# Nanobody substitutions against a DUF4440 domain-containing protein

A protein surface that mixes carboxylates, glycine-containing loops and small nonpolar patches poses a difficult chemical problem. Its charges and backbone groups are well served by water, and a binder must replace the hydrogen bonds it displaces while finding something to pack against. Such a site was studied on the DUF4440 domain-containing protein of Pseudomonas oryzihabitans, with a 113-residue nanobody as the binder. All structures were computational predictions, and effects on binding were estimated from those models rather than measured.

Target sequence: MHPEQEIAQHIRELERQRYEAMVEGDCDTFRRLADPRLLYIHTNGLVDTLESYLEKLRSGYYVYHSIDHPIEHLEIDSLWAFVVGEMNCAMSVNGHAKTHHNRAAATWIHANGEWKLRSYQATPLK

Starting nanobody: QVQLVESGGGLVQPGRSLRLSCAASGYTISRKAMAWYRQAPGKQRELVASININLITTYADSVKGRFTISRDNGKNTVYLQMNSLKPEDTAVYYCNVRNHPYWGQGTQVTVSS

Folding the sequences together gives this model.
Amino acid sequence: MHPEQEIAQHIRELERQRYEAMVEGDCDTFRRLADPRLLYIHTNGLVDTLESYLEKLRSGYYVYHSIDHPIEHLEIDSLWAFVVGEMNCAMSVNGHAKTHHNRAAATWIHANGEWKLRSYQATPLK
Amino acid sequence: QVQLVESGGGLVQPGRSLRLSCAASGYTISRKAMAWYRQAPGKQRELVASININLITTYADSVKGRFTISRDNGKNTVYLQMNSLKPEDTAVYYCNVRNHPYWGQGTQVTVSS
């Protein structure tokens, strides 16, 4: 079948798996899906690295209860994919309940036969 | 086919305790975050407690210190220990897996004199 369609389908599945890992607290799966150089930009401008994000997920500093994450735009290249959609969640940050409604942008890169999350940024939708 | 069956509800006096169970079949819950929700008549369903795969728990403010969520992955079961029950805890209690499309019948908890 067409390579672009196969890549797009694969990226949609990786996005699903990444968000599922966040809700489960599945640090091993998230690590497998991410590039070691990941920069994760939160709505307040804080930037987590892969390791700082995983420690917060593992320790319960970040706890996600639900995430709705529809994809609105998906641009595919042979070396990168750019995903824009929403990230609507209920979670806790350091024990404080939060509800977010965000525009989310994610970049996946292709290296060594694998697609890895390279960057993530969220912007509040109000 | 995933089935989640809640049990352990009942009618109890204020100040007493109940332990709810949520037994899963057709699905292994050890790699899933689990939660208890409740719905009182005329109210929206609310999150009561959750537990993820790292055993990190969260609680609604109204139950903190009185309720304890736990899991026994060997029995594929999630529990809610409810101590110091109050009339305000009266509701139908449901367990749920993230993105599970169905809600079962739940188990009724009634706290009254």

Residues were numbered sequentially along each chain, without an antibody numbering scheme. Each variant was built on and compared with the template, the best design up to that point.

In the starting model, the nanobody's CDR1 formed salt bridges from R31 to target D26 and from K32 to target E20 and E24, while its A33 and the CDR3 residue R98 rested on target V23. CDR2 ran past the target's loops, and its T58 joined framework L47 against target H65.

## CDR1 and CDR3 around the acidic helix

Substituting T to S at position 28, in CDR1, left performance in silico essentially unchanged. Neither side chain made steady contact with the target, so the lost methyl group probably had no interfacial role. The starting design remained the template.

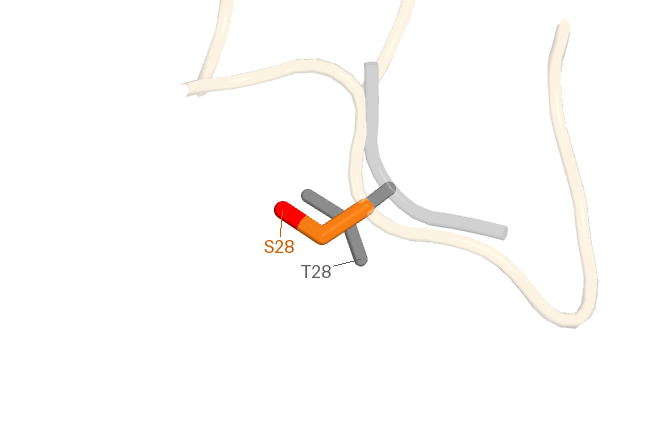
The T to S substitution at position 28, with no target residue near enough to draw; in the close-ups, old side chains are gray, new ones orange and target residues blue. Each close-up shows one of several predicted models, with close polar atoms joined by dashes; a bond that most other predictions lack is treated as absent in the text.

The variant with H to K at position 100, in CDR3, outperformed the template in silico and replaced it. The histidine had no steady partner, whereas the longer, positively charged lysine formed a salt bridge with target E20. This pairing apparently outweighed both the nearby like charge of target R16 and the loss of packing between nanobody R98 and target V23.

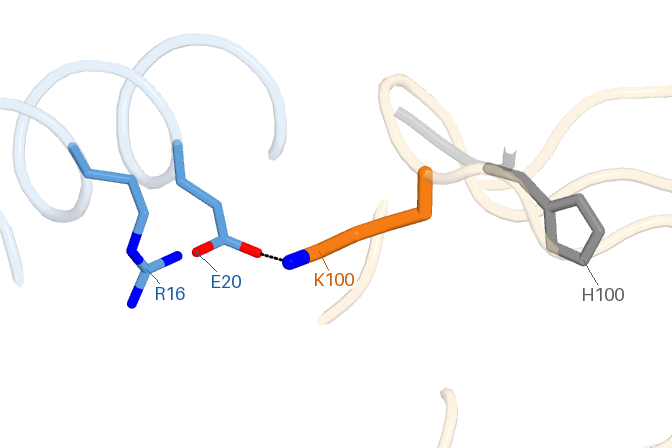
The H to K substitution at position 100, with target R16 and E20.

## Position 58 and the target strand

Combining T to S at position 58 with K to Y at position 100 gave a variant that underperformed by a wide margin in silico. In CDR2, T58 had packed on target H65, which serine only grazed. Tyrosine gave up the salt bridge to target E20 and found no steady replacement. Nanobody K32 also lost its bridge to target E24, although K32 and A33 now packed on that residue and A33 gained a backbone hydrogen bond to it. Either substitution could have contributed, and neither was kept.

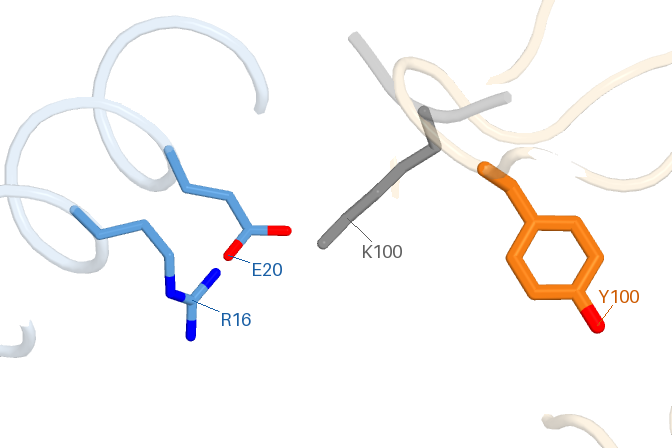
The K to Y substitution at position 100, with target R16 and E20.

On its own, T to A at position 58 underperformed in silico and was discarded. Alanine scarcely reached target H65, and nanobody R98 stopped packing on the same histidine. Threonine's branched side chain therefore seemed to supply useful contact with this strand.

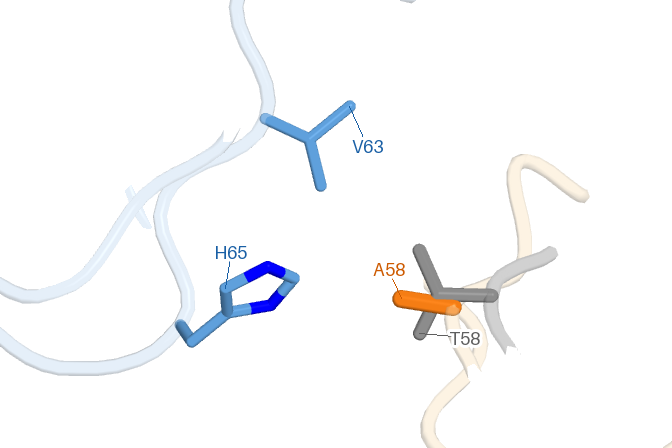
The T to A substitution at position 58, with target V63 and H65.

A variant carrying K to M at position 32 and T to V at position 58 underperformed severely in silico, and no reliable binding mode emerged. Methionine removed the charge that had paired with target E20 and E24. Valine preserved the shape that had packed on target H65 but lacked threonine's hydroxyl. The charge loss was the more obvious suspect, though the pair could not be separated, and the template was retained.

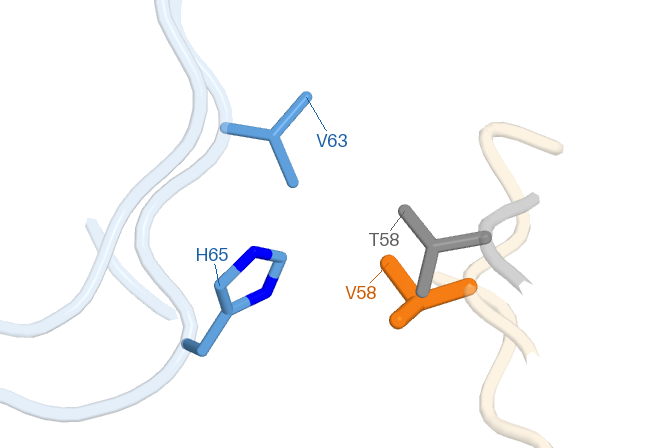
The T to V substitution at position 58, with target V63 and H65.

## The target's loops and neighbouring carboxylates

Two CDR2 substitutions, I to S at position 53 and I to M at position 56, together underperformed heavily in silico and were dropped. I53 had packed along target E24, G25 and D26, with a backbone-to-backbone hydrogen bond to E24, while I56 had covered target S59 and G60. The variant could not be placed on the target with confidence. Glycine leaves the backbone exposed for close packing, which a small serine or a flexible methionine may have exploited less well.

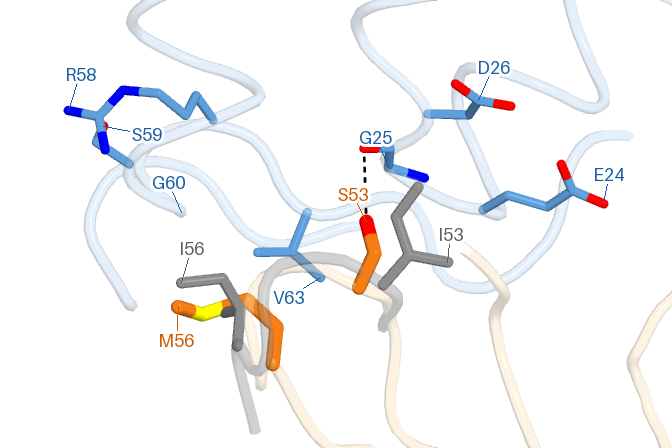
The I to S substitution at position 53 and I to M at position 56, with target E24, G25, D26, R58, S59, G60 and V63.

With K to N at position 32 as its only substitution, the next variant greatly underperformed in silico and was rejected. Lysine had bridged target E20 and E24, whereas the shorter, neutral asparagine left the docking uncertain. Together with the earlier methionine variant, this suggested a need for a long, positive side chain here.

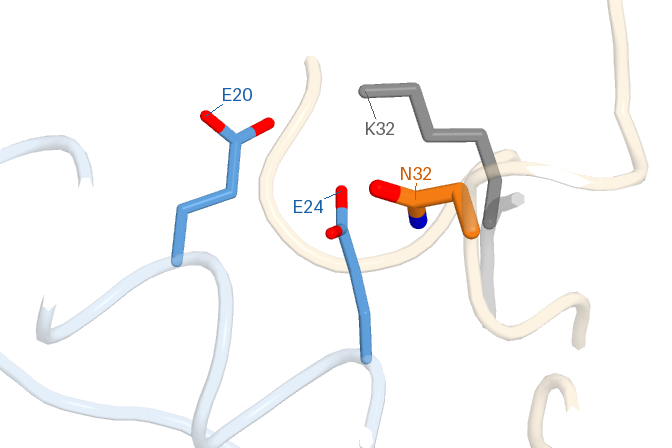
The K to N substitution at position 32, overlaid on the template's pose, with target E20 and E24.

Pairing S to M at position 50 with N to H at position 54 also led to marked underperformance in silico, without a well-defined complex. S50 had only brushed target H65, and N54 had hydrogen-bonded to the backbone of target G25. Methionine may have crowded the strand, or histidine may have missed the amide's bonding geometry. Both original CDR2 residues were kept.

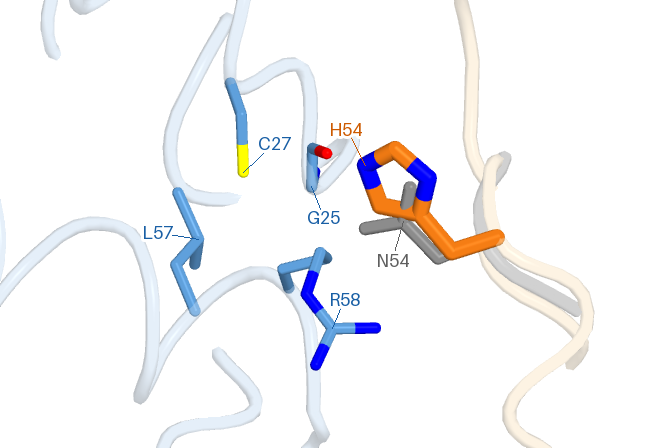
The N to H substitution at position 54, overlaid on the template's pose, with target G25, C27, L57 and R58.

Introducing N to D at both position 52 and position 99 made the design underperform drastically in silico, so the template stood. N52 had lain at the margin of target E24 and G25, and N99 had packed on target V23. No dependable pose remained. Aspartate is close to asparagine in size, so repulsion from the acidic surface or the loss of a hydrogen-bond donor was a plausible cause, at either position.

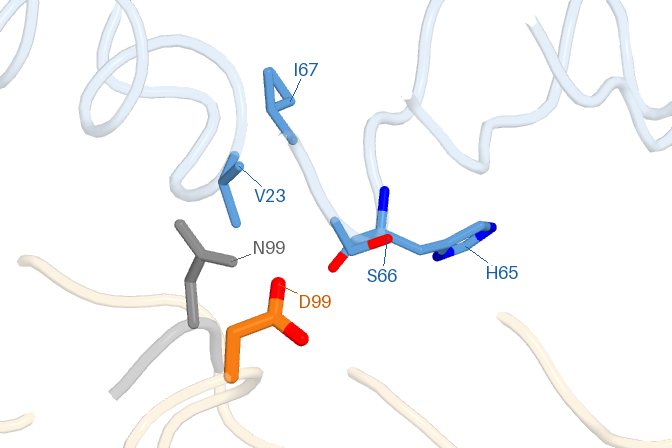
The N to D substitution at position 99, overlaid on the template's pose, with target V23, H65, S66 and I67.

The variant with A to V at position 33 and K to E at position 100 underperformed by far in silico and was set aside. Alanine had lightly touched target V23 and E24; valine packed on E24 and made a backbone hydrogen bond to it. However, nanobody I53 lost its own backbone bond to E24, and the glutamate at position 100 had no steady contact in place of the bridge to target E20. Charge reversal probably hurt, although a shift caused by valine could not be excluded.

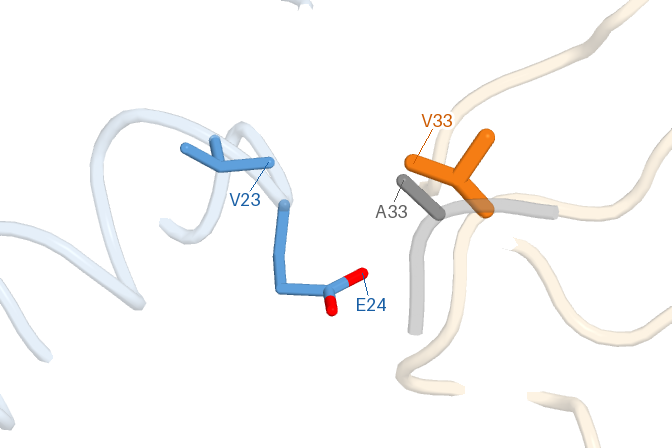
The A to V substitution at position 33, with target V23 and E24.

Substituting I to T at position 56 was enough to cause severe underperformance in silico, and isoleucine was retained. It had packed on target S59 and G60, whereas threonine, also branched but smaller and polar, yielded no convincing complex. Since the earlier methionine-containing variant had also fared poorly, both nonpolar bulk and shape may have mattered.

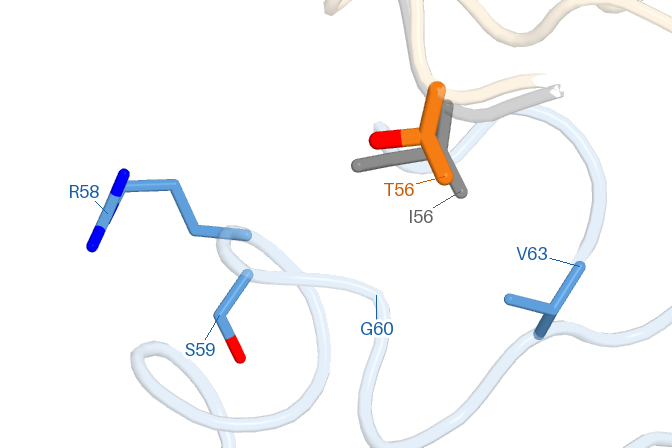
The I to T substitution at position 56, overlaid on the template's pose, with target R58, S59, G60 and V63.

The R to S substitution at position 31 likewise underperformed greatly in silico and was not carried forward. Arginine had formed a salt bridge with target D26, for which serine had neither the reach nor the charge. The pose became uncertain, suggesting that this ion pair helped to anchor CDR1.

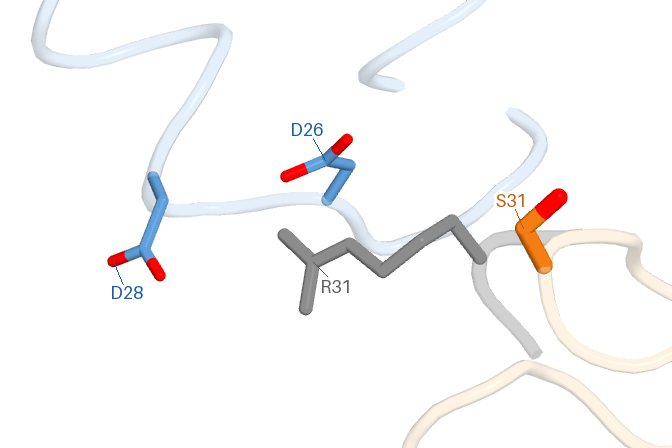
The R to S substitution at position 31, with target D26 and D28.

## CDR3 between the helix and the strand

Together, R to N at position 98 and K to R at position 100 outperformed the template in silico, and both were adopted. R98 had packed on target H65 and hydrogen-bonded to its backbone; asparagine instead packed on and hydrogen-bonded to target E24. R100 kept a positive charge but showed no steady contact, and nanobody K32 also lost its bridge to target E20. Meanwhile, nanobody A33 gained packing on target V23, and N99 on target S66. These mixed changes did not clearly explain the gain or assign it to either substitution.

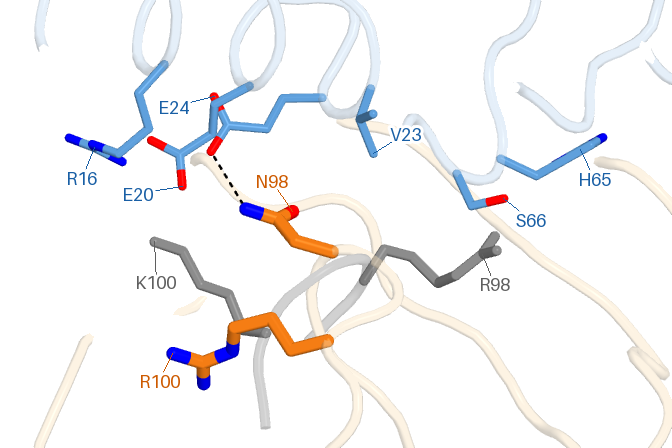
The R to N substitution at position 98 and K to R at position 100, with target R16, E20, V23, E24, H65 and S66.

A further substitution, N to Q at position 98, outperformed that design in silico and became the template. Longer by one methylene, glutamine packed on target H65 instead of engaging target E24. Nanobody K32 regained its bridge to target E20, T58 packed on target V63, and N99 packed on target V23. An amide of this length apparently reached the strand while letting neighbouring residues settle against the helix.

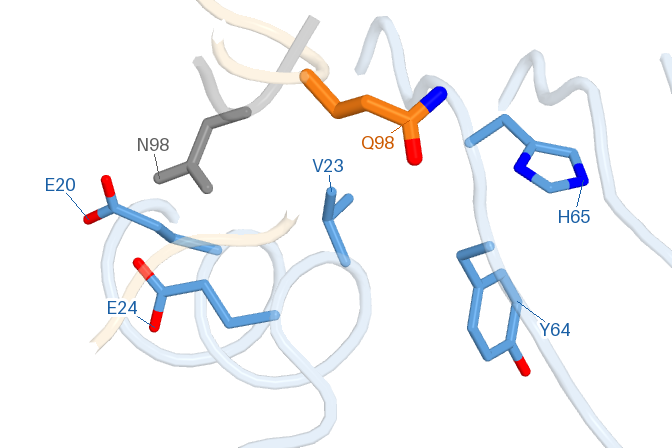
The N to Q substitution at position 98, with target E20, V23, E24, Y64 and H65.

## Position 52 and its surroundings

The variant with N to S at position 52 and Q to E at position 98 underperformed sharply in silico and was discarded. N52 had skimmed target V23, E24 and G25, and Q98 had packed on target H65. No trustworthy pose was obtained. Glutamate added negative charge near an acidic site, but the smaller serine could also have been responsible.

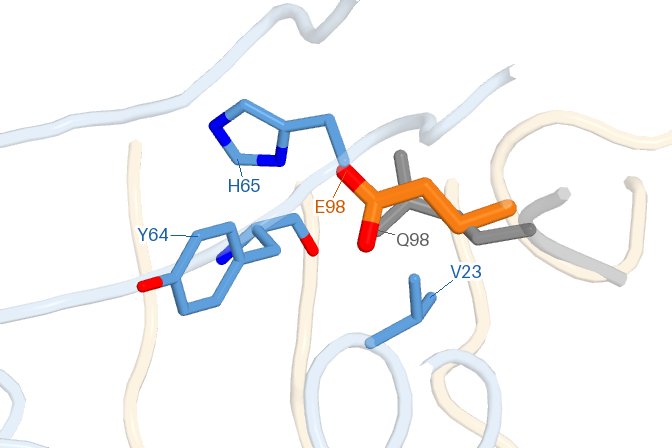
The Q to E substitution at position 98, overlaid on the template's pose, with target V23, Y64 and H65.

Alone, N to M at position 52 produced large underperformance in silico, again with unresolved docking, and the template was unchanged. Asparagine's faint contacts with target V23, E24 and G25 did not account for so large an effect. Its compact amide may have fitted a confined space or supported the shape of CDR2.

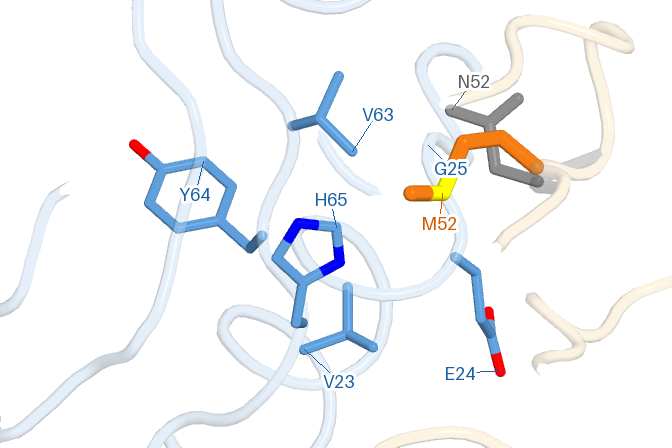
The N to M substitution at position 52, overlaid on the template's pose, with target V23, E24, G25, V63, Y64 and H65.

With N to K at position 52, the variant underperformed strongly in silico and was also rejected. Although asparagine had sat beside target E24, a positive charge there produced no credible complex. Every variant that replaced N52, whether with an acidic, small, nonpolar or basic residue, had lost a defined pose, consistent with a specific structural role.

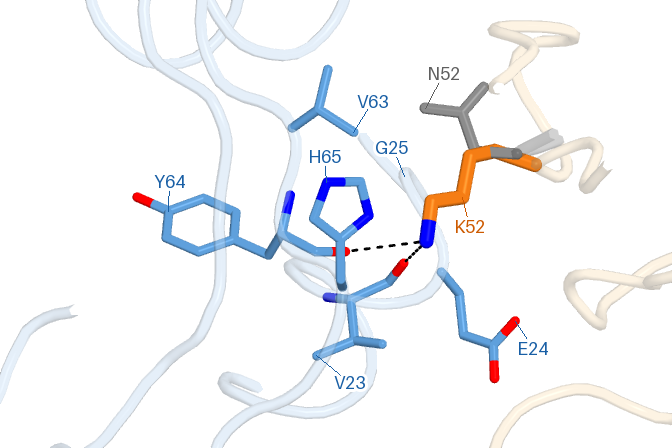
The N to K substitution at position 52, with target V23, E24, G25, V63, Y64 and H65.

## The resulting interface

The best design differed from the start by R to Q at position 98 and H to R at position 100, and it far outperformed the starting nanobody in silico.

Final nanobody: QVQLVESGGGLVQPGRSLRLSCAASGYTISRKAMAWYRQAPGKQRELVASININLITTYADSVKGRFTISRDNGKNTVYLQMNSLKPEDTAVYYCNVQNRPYWGQGTQVTVSS

Its confidently predicted interface retained the starting CDR1 and CDR2 contacts. In CDR3, Q98 packed on target H65, while N99 packed on target V23 and S66 and hydrogen-bonded to the backbone of target I67. R100 formed a salt bridge with target E20 in this model, a contact that had not been steady when arginine was introduced.

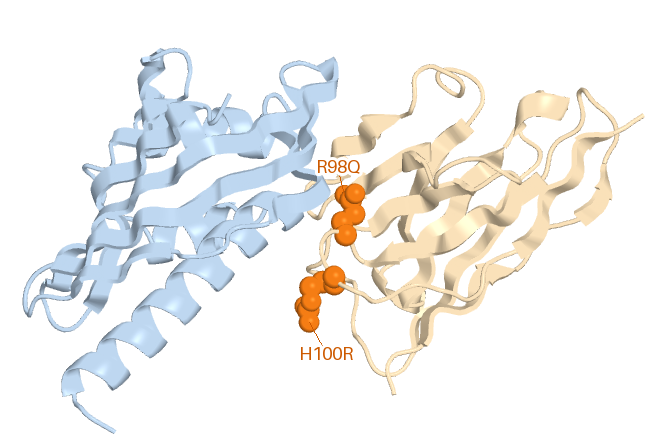
The final complex, with the target in pale blue, the nanobody in pale orange and side chains that differ from the start as orange spheres.

The predictions favored long, positive side chains at nanobody positions 31, 32 and 100, facing target D26, E24 and E20. They favored isoleucine at position 56 against target S59 and G60, threonine at 58 and glutamine at 98 against target H65, and asparagine at 52 despite its slight contact. A33, I53, N54 and N99 also contributed to the modelled interface, although none was tested alone. The models argued against removing the CDR1 charges, shrinking positions 56 or 58, or replacing N52. Added carboxylates also appeared best avoided, though they were tested only in double substitutions.